# Side-chain substitutions in a minibinder for a DinB family protein

The target is a DinB family protein, or possibly one domain of it, from a Chloroflexota bacterium: MGTRADRILAQFGAAFDGDPTHSLAANVASVRDEDWEWLPPNGARSIRAIVLHAGSAKRLYVDRAFGEGALAMDDPIVQGEGALDTPEGAGEWLREAHEGLRAALAGLDDAELEGERPTPWGGTLPLVDLLHVLVRHDLYHAGEINHLRALAQDNDAWAWWQPSRPARRYSMGGGGP

The starting design is a 63-residue helical minibinder: MMTEKERKRKIAYKLMMARMKVSNFFSRAVSNPKISEEEKKSLREEKRMLREILREAAEEVRK

Predicted structure:
Amino acid sequence: MGTRADRILAQFGAAFDGDPTHSLAANVASVRDEDWEWLPPNGARSIRAIVLHAGSAKRLYVDRAFGEGALAMDDPIVQGEGALDTPEGAGEWLREAHEGLRAALAGLDDAELEGERPTPWGGTLPLVDLLHVLVRHDLYHAGEINHLRALAQDNDAWAWWQPSRPARRYSMGGGGP
Amino acid sequence: MMTEKERKRKIAYKLMMARMKVSNFFSRAVSNPKISEEEKKSLREEKRMLREILREAAEEVRK
């Protein structure tokens, strides 16, 4: 059994790209270029807008907690200027923020989990609580992206799911690795 | 008070921040419609090389 730090870092990795079904990166990769900026008729955000938010938030959280806290919302690297033209470019942009945090967390041990870290909304959180926020935030938006993908592509099939059994009246849901 | 582990984390993060700034600079540069496709290809190659140097440095710090 791994340490508490090992376990939360595994969830952190799974939420971003380690889970082929639920991760943020997998869901961004499932998006067609023509659907990138589509805005649903009922007023939800486009997939591009969700990805911008997810990557911007993570860059601010990571800079505040581990950097100098100097990044602002209007900073070009927070706004993804030049990077968000396509799902592929945006996926690379998201990965950079994730990798920055992974670097900051290398060798994390359990004693460090209770250490307070600054947050973008003011105040501090224990590092373990901040990591849980980041895990939830990636998964929350991955689900949102998958829903918009399904609406835009007009199907409820999970593109990454290829079961050998015959389809039923609706696409087979669930079944990640 | 900063532990050795925390100092290494901050240095590694600074190198990854530099990598993000390099990425942003080159992404904005290749978005300029006034540069040729040959110039864009050259910029993308330079971007890739610099990002790899910075990634390798960050990994060395973590050792």
């Amino acid at each position: 059994m791994g340490t508490r730090a090992d376990r939360i870092l595994a969830q952190f990795g799974a939420a971003f790209d380690g889970d082929p079904t639920h991760s943020l990166a997998a869901n961004v990769a499932s998006v067609r270029d023509e659907d990138w900026e589509w805005l649903p008729p009922n007023g939800a955000r486009s997939i591009r807008a969700i990805v911008l938010h997810a990557g911007s938030a993570k860059r601010l959280y990571v800079d505040r907690a581990f950097g100098e806290g100097a990044l602002a919302m209007d900073d070009p690297i927070v706004q993804g200027e030049g990077a968000l033209d396509t799902p592929e470019g945006a996926g690379e942009w998201l990965r950079e923020a994730h990798e920055g945090l992974r670097a900051a967390l290398a060798g994390l041990d359990d004693a460090e989990l209770e250490g307070e870290r600054p947050t973008p909304w003011g105040g501090t959180l224990p590092l373990v609580d901040l990591l849980h926020v980041l895990v939830r935030h990636d998964l929350y938006h991955a689900g949102e992206i998958n829903h918009l993908r399904a609406l835009a592509q007009d199907n409820d099939a999970w593109a990454w799911w290829q079961p050998s059994r015959p389809a039923r009246r609706y696409s087979m849901g669930g079944g990640g690795p | 008070m900063m532990t050795e582990k925390e100092r290494k984390r901050k240095i590694a993060y600074k190198l990854m921040m530099a990598r993000m700034k390099v990425s942003n600079f080159f992404s904005r540069a290749v978005s300029n419609p006034k540069i040729s496709e040959e110039e864009k290809k050259s910029l993308r190659e330079e971007k890739r090389m610099l990002r790899e140097i910075l990634r390798e440095a960050a990994e060395e710090v973590r050792k």

The site on the target combines acidic side chains (Glu96, Glu99, Asp109, Glu112), hydrophobic ones (Val62, Phe66, Leu71, Ile77) and accessible backbone from Ala104 to Gly107. The binder lays its first helix across this surface, with a smaller contribution from its second. All structures and binding outcomes described here come from computation, not experiment.

Each round makes substitutions in the binder and compares the variant with the parent sequence, the best design up to that point.

## Round 1: p.Arg9Gly and p.Met17Phe

With p.Arg9Gly and p.Met17Phe, the variant comes out far behind in the prediction. In the parent sequence, Arg9 hydrogen-bonds to the backbone of target Ala104, Ala106 and Gly107 and forms a salt bridge with Glu112, while Met17 rests against target Leu71 and Ile77. Glycine cannot replace those side-chain bonds, and phenylalanine is more rigid than methionine. Either could matter, but the variant has no reliable bound arrangement to inspect.

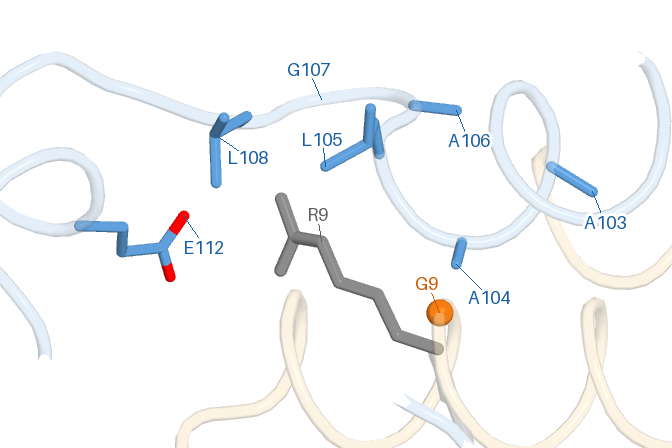
Binder p.Arg9Gly, with the old side chain in gray, the new residue in orange, and target Ala103 to Leu108 and Glu112 in blue. Each close-up shows one of several predicted models, with close polar atoms joined by dashes; the text follows the consensus of the predictions, so the two can differ.

## Round 2: p.Arg19Asp and p.Asn24Tyr

The prediction puts p.Arg19Asp with p.Asn24Tyr far behind, and the binder's placement becomes uncertain. Aspartate brings a negative charge where Arg19 pairs with target Glu99. Tyrosine replaces a compact amide that hydrogen-bonds to the backbone of target Pro76 and Glu81. Charge repulsion and crowding are both plausible causes.

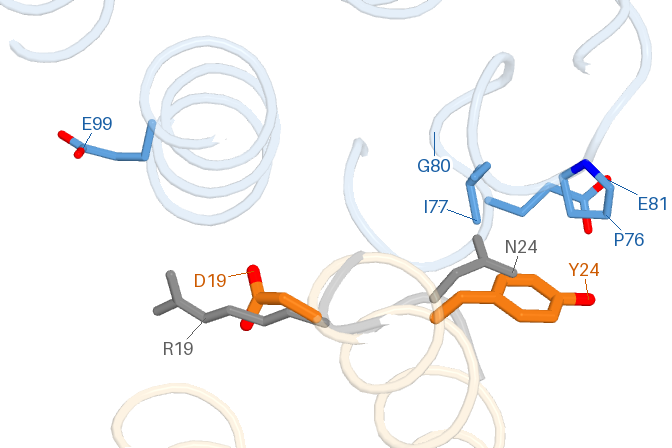
Binder p.Arg19Asp and p.Asn24Tyr near target Pro76, Ile77, Glu81 and Glu99.

## Round 3: p.Ala12Gly and p.Arg19Pro

Combining p.Ala12Gly and p.Arg19Pro leaves the design far behind in the prediction, without a dependable docking position. Ala12 only grazes target Ala103, but proline removes the salt bridge to target Glu99. Both new residues also tend to destabilize helices, so the first helix itself may suffer.

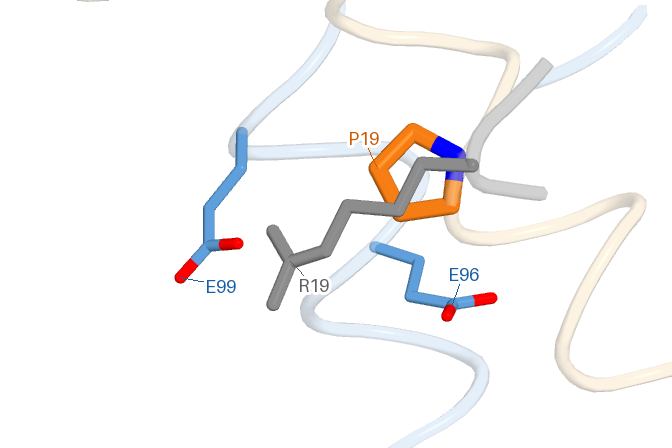
Binder p.Arg19Pro, overlaid on the parent's pose, beside target Glu96 and Glu99.

## Round 4: p.Lys14Met and p.Arg55Tyr

The variant carrying p.Lys14Met and p.Arg55Tyr comes out ahead in the prediction. Lys14 brushes target Glu68, whereas Met14 has no lasting contact. On the second helix, Tyr55 lightly touches target Glu99, where Arg55 has no steady partner. Binder Arg9 also gains packing against target Ala106. These modest shifts do not clearly explain the gain. Both substitutions enter the parent sequence.

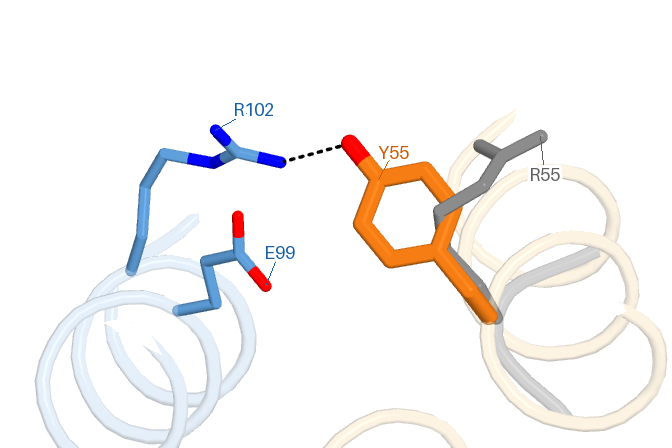
Binder p.Arg55Tyr near target Glu99 and Arg102.

## Round 5: p.Arg28Phe and p.Glu59Asp

Together, p.Arg28Phe and p.Glu59Asp fall behind in the prediction. Arg28 lies against target Glu81, a contact that phenylalanine fails to keep. Position 59 does not engage the target with either acid. Losing a positive side chain beside a glutamate may be the cost, although binder Lys5 also loses its hydrogen bond to target Gly107 as contacts shift farther along the helix.

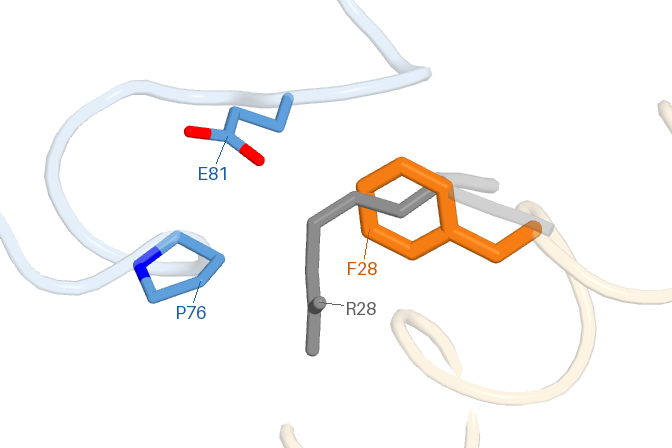
Binder p.Arg28Phe beside target Pro76 and Glu81.

## Round 6: p.Arg9Lys and p.Glu59Asp

Pairing p.Arg9Lys with p.Glu59Asp puts the variant far behind in the prediction, and no trustworthy complex emerges. Position 59 has no steady target contact in the parent, which directs suspicion to position 9. Lysine keeps the charge but lacks arginine's flat, branched hydrogen-bonding group. Charge alone may therefore be insufficient beside target Ala104 to Ala106.

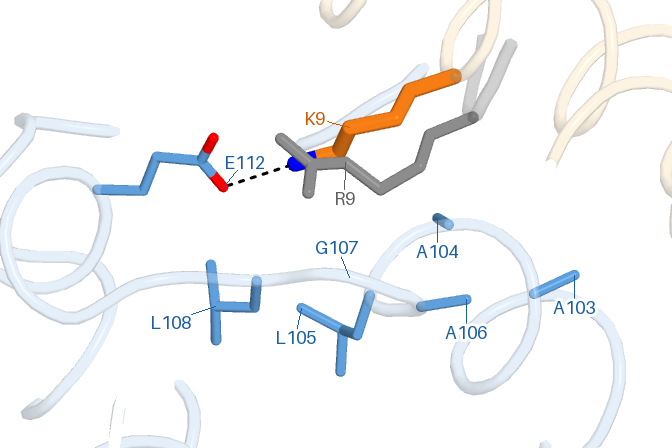
Binder p.Arg9Lys with target Ala103 to Leu108 and Glu112.

## Round 7: p.Ile11Thr and p.Arg51Lys

Here p.Ile11Thr and p.Arg51Lys move the design ahead in the prediction. Neither residue at position 11 holds a target contact. Lys51 keeps arginine's salt bridge to target Glu96 and also packs against that residue, so the slimmer side chain may fit better, though an indirect effect of threonine remains possible. Both are carried forward.

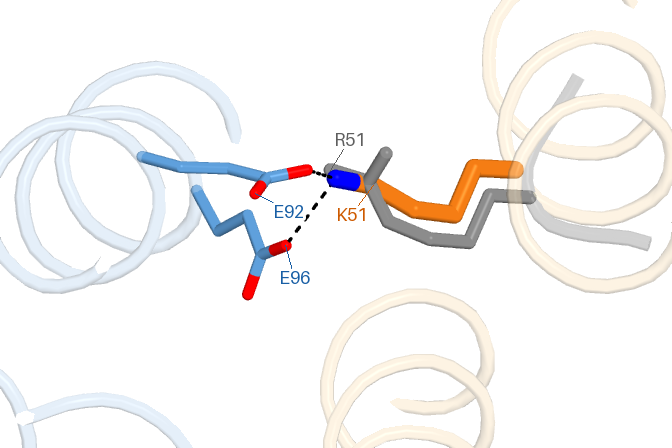
Binder p.Arg51Lys near target Glu92 and Glu96.

## Round 8: p.Lys5Gly and p.Ser27Glu

A variant with p.Lys5Gly and p.Ser27Glu comes out far behind in the prediction. Glycine gives up the salt bridge from Lys5 to target Asp109. Ser27 sits against target Gly82, but glutamate only skims Glu81 to Ala83 and adds negative charge near an acid. Binder Arg9 and Tyr13 also lose some packing, suggesting a loosening that extends beyond the substituted positions.

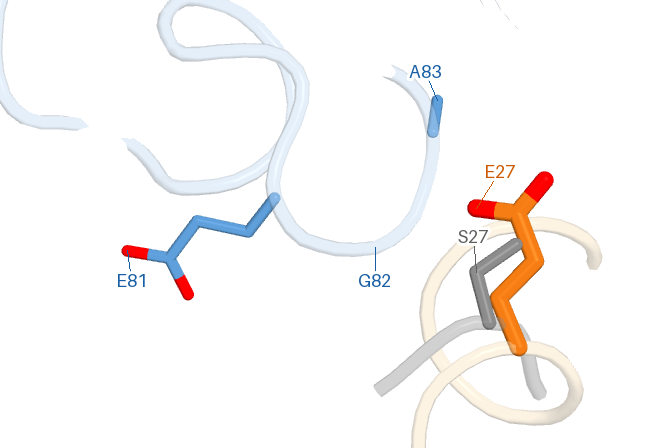
Binder p.Ser27Glu beside target Glu81, Gly82 and Ala83.

## Round 9: p.Arg9Tyr and p.Met16Tyr

Introducing p.Arg9Tyr and p.Met16Tyr sends the design far behind in the prediction, leaving its position on the target unresolved. In the parent, Arg9 nestles against target Ala104 to Ala106, and Met16 covers target Glu99 and Gly100. Both approach the backbone closely, where stiff aromatic rings may be hard to accommodate.

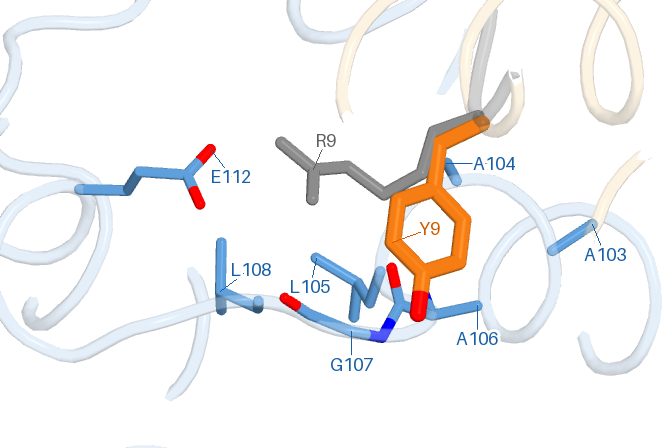
Binder p.Arg9Tyr, superimposed on the parent's pose, with target Ala103 to Leu108 and Glu112.

## Round 10: p.Ser27Asn and p.Arg62Gln

In the prediction, p.Ser27Asn with p.Arg62Gln comes out ahead. Asn27 preserves serine's contact with target Gly82 and remains small and neutral. Near the binder's C-terminus, Gln62 only grazes target Ala103 and Ala106, whereas Arg62 packs against Ala106. The contacts offer no clear reason for the improvement. The parent sequence takes on both substitutions.

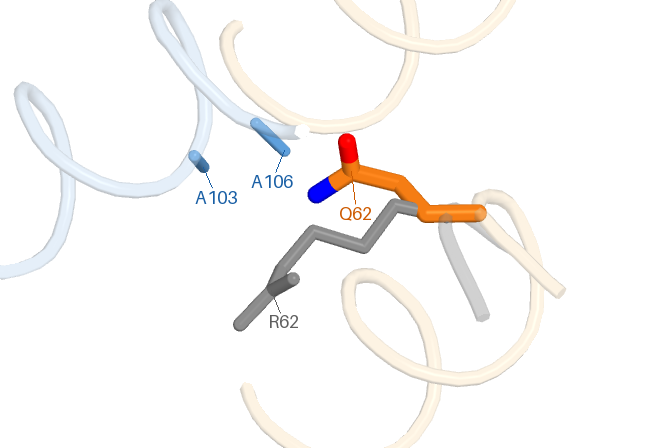
Binder p.Arg62Gln near target Ala103 and Ala106.

## Round 11: p.Met1Gly and p.Asn24Ser

With p.Met1Gly and p.Asn24Ser, the design stays about level in the prediction. Position 1 makes no steady contact before or after. Ser24 still touches target Ile77 but lacks asparagine's hydrogen bonds to the backbone of Pro76 and Glu81. Those bonds appear dispensable here, so crowding or the accompanying charge reversal better explains round 2. The parent sequence is retained.

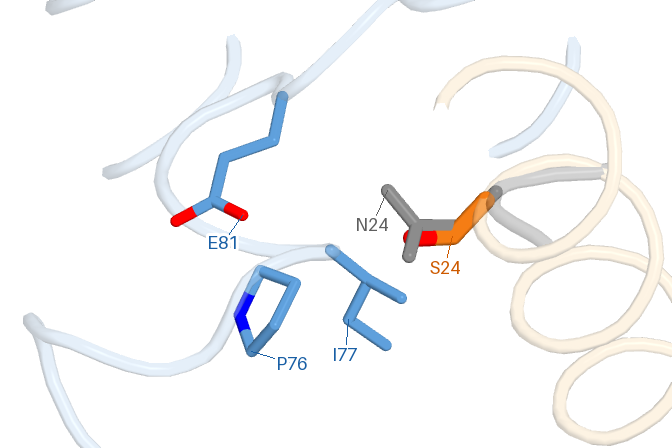
Binder p.Asn24Ser beside target Pro76, Ile77 and Glu81.

## Round 12: p.Lys5His and p.Lys51Arg

The combination of p.Lys5His and p.Lys51Arg comes out behind in the prediction. His5 hydrogen-bonds to the backbone of target Ala106 and Gly107 but loses lysine's salt bridge to Asp109. Arg51 pairs with target Glu92 as well as Glu96, yet binder Lys21 and Tyr55 lose their packing on target Ile77 and Glu99, respectively. New polar contacts need not improve the overall fit. The result agrees with round 7 in favoring Lys51, though neither round isolates it.

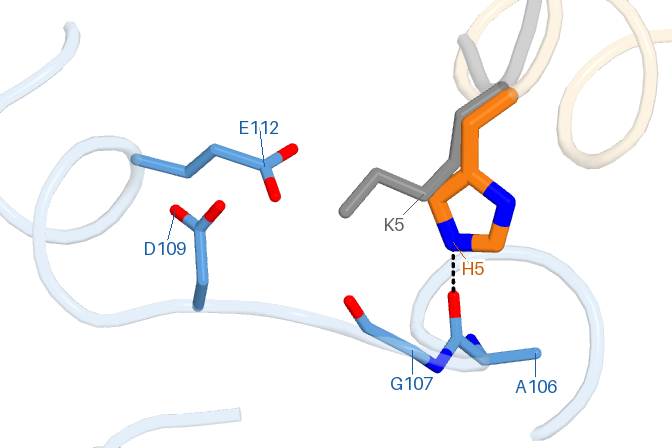
Binder p.Lys5His with target Ala106, Gly107, Asp109 and Glu112.

## Round 13: p.Arg9Asn and p.Glu59Asp

The prediction places p.Arg9Asn with p.Glu59Asp about even with the parent. Asn9 hydrogen-bonds to the backbone of target Ala104 and Ala106. It gives up the salt bridge to Glu112, but binder Lys5 now forms one there. Asp59 again has no steady partner, and its tolerance here points toward Phe28 and Lys9 as the liabilities in rounds 5 and 6. Position 9 seems to depend more on hydrogen-bond geometry than on charge. The parent sequence stands.

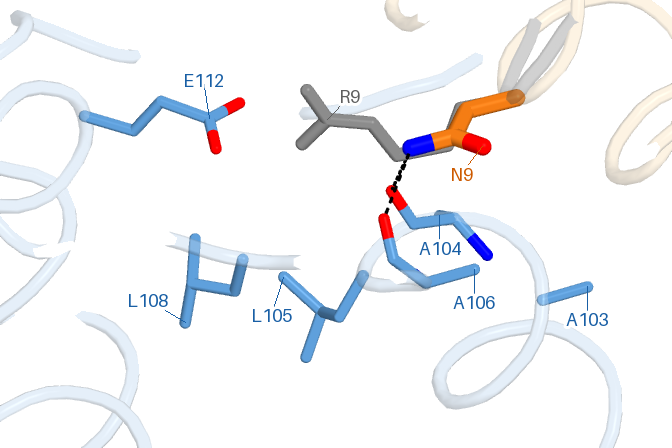
Binder p.Arg9Asn with target Ala103 to Ala106, Leu108 and Glu112.

## Round 14: p.Met17Leu and p.Ser31Ala

Substitutions p.Met17Leu and p.Ser31Ala come out neither ahead nor behind in the prediction. Leu17 keeps methionine's hydrophobic contact with target Leu71 but not the one with Asp63, and Ala31 loses a faint touch on target Gly82 and Asp85. Binder Tyr13 gains a hydrogen bond to target Asp63, while Asn24 loses one to Pro76. These exchanges may balance, and neither substitution is kept.

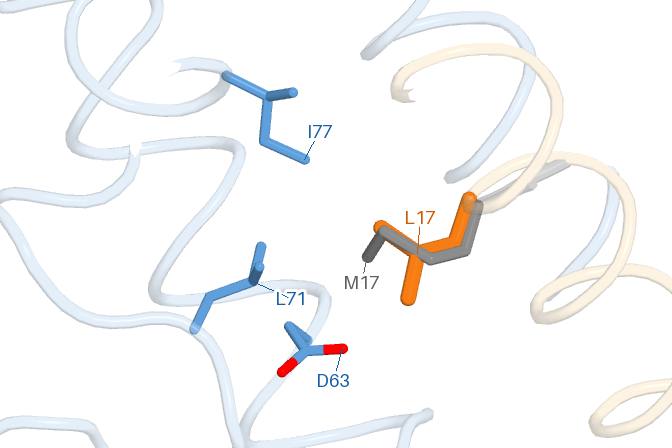
Binder p.Met17Leu near target Asp63, Leu71 and Ile77.

## Round 15: p.Arg9His and p.Ser23Asn

Bringing in p.Arg9His and p.Ser23Asn drops the variant far behind in the prediction, with no well-defined binding mode. Histidine's ring may be unable to bond to the target backbone around Ala106 as arginine and asparagine do. The larger Asn23 could also disturb the hydrogen bond that Ser23 makes to target Glu96.

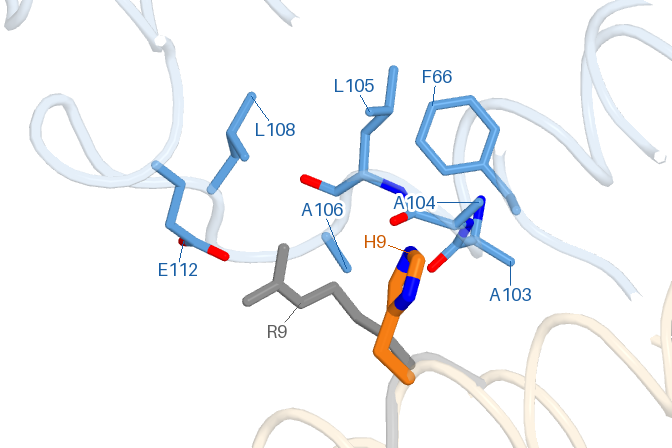
Binder p.Arg9His, placed on the parent's pose, with target Phe66, Ala103 to Ala106 and Glu112.

## Round 16: p.Lys10Val and p.Met20Arg

The design with p.Lys10Val and p.Met20Arg ends up far behind in the prediction and cannot be placed reliably. Valine removes the salt bridge from Lys10 to target Glu68 and favors helices less. Met20 fits against target Arg59, Glu96 and Ala97, so arginine would bring a bulky positive group into a packed spot beside another arginine. Either change could be responsible.

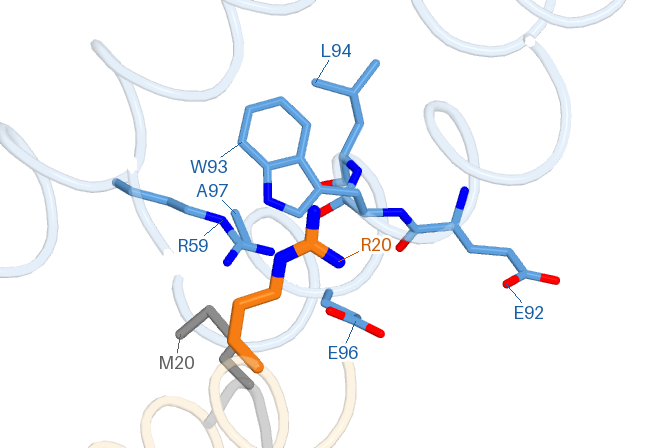
Binder p.Met20Arg, laid onto the parent's pose, with target Arg59, Trp93, Glu96 and Ala97.

## Round 17: p.Asn27Lys and p.Lys47Tyr

With p.Asn27Lys and p.Lys47Tyr, the predicted standing is far behind the parent's. Lys27 keeps the contact with target Gly82, reaches Ala83 and forms a salt bridge with Glu96. On the second helix, however, Tyr47 trades a salt bridge to target Glu92 for a slight touch on Glu96. Binder Arg9, Tyr13 and Met20 all lose some packing, which suggests that the first helix sits less snugly.

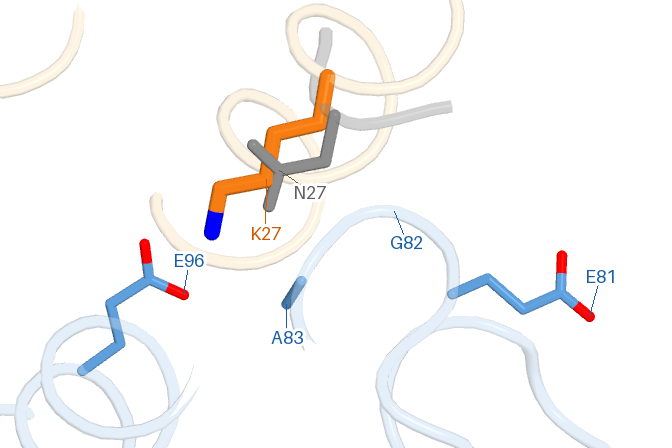
Binder p.Asn27Lys with target Glu81, Gly82, Ala83 and Glu96.

## Round 18: p.Met20His and p.Asn27His

The pair p.Met20His and p.Asn27His comes out far behind in the prediction, with no credible docked structure. A rigid, polar ring may not reproduce methionine's fit against target Arg59, Glu96 and Ala97. Beside target Gly82, histidine is also bulkier than asparagine or serine. Both readings fit earlier rounds, but the effects cannot be separated.

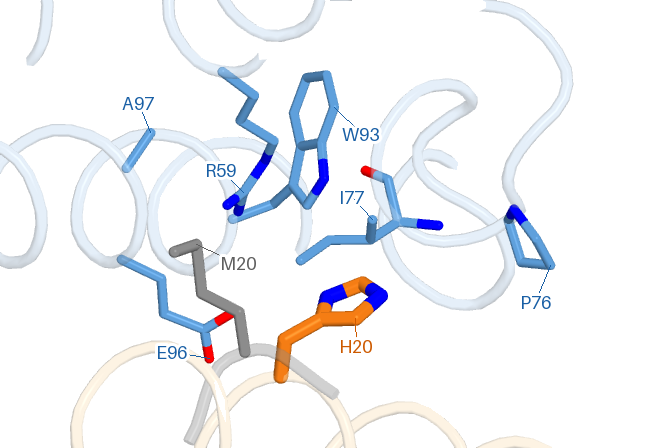
Binder p.Met20His with target Arg59, Ile77, Trp93, Glu96 and Ala97.

## The final design

The best design overall is the one from round 10: MMTEKERKRKTAYMLMMARMKVSNFFNRAVSNPKISEEEKKSLREEKRMLKEILYEAAEEVQK

It carries p.Ile11Thr, p.Lys14Met, p.Ser27Asn, p.Arg51Lys, p.Arg55Tyr and p.Arg62Gln. It comes out far ahead of the starting design in the prediction, and its interface is modelled with confidence. The substitutions lie mostly at or beyond the edge of the interface.

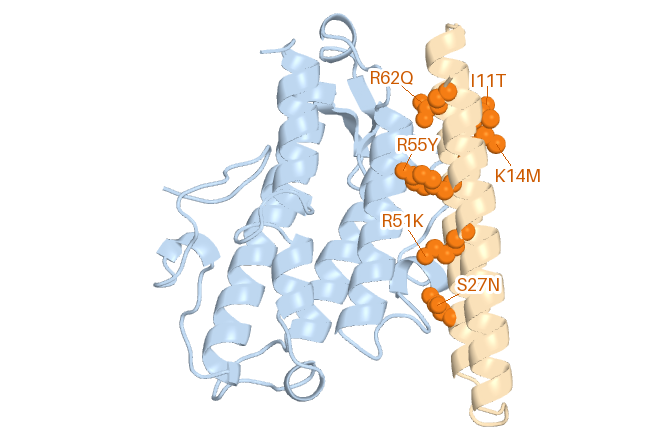
The final complex, with the target in pale blue, the binder in pale orange and side chains that differ from the start as orange spheres.

## What this target wants from a binder

The predictions favor an intact first helix with a closely packed middle. Binder Tyr13, never varied here, covers target Val62, Phe66 and Gly100. Met16 lies over target Glu99 and Gly100, and Met20 against Arg59, Glu96 and Ala97. Position 17 accepts methionine or leucine against target Leu71. Position 9 appears to need a side chain that can hydrogen-bond to the target backbone around Ala106, with arginine and asparagine both serving.

Around this center, the favored design sets positive binder residues against target acids: Lys5 with Asp109, Arg9 with Glu112, Lys10 with Glu68, Arg19 with Glu99, Arg28 with Glu81, Lys47 with Glu92 and Lys51 with Glu96. Small, neutral, polar residues suit binder positions 23, 24 and 27.

The predictions argue against glycine or proline within the first helix, acids facing target acids, rings or lysine at position 9, and bulky or charged replacements at positions 16, 20 and 27. Because every substitution is tested alongside another, these position-specific preferences remain inferences.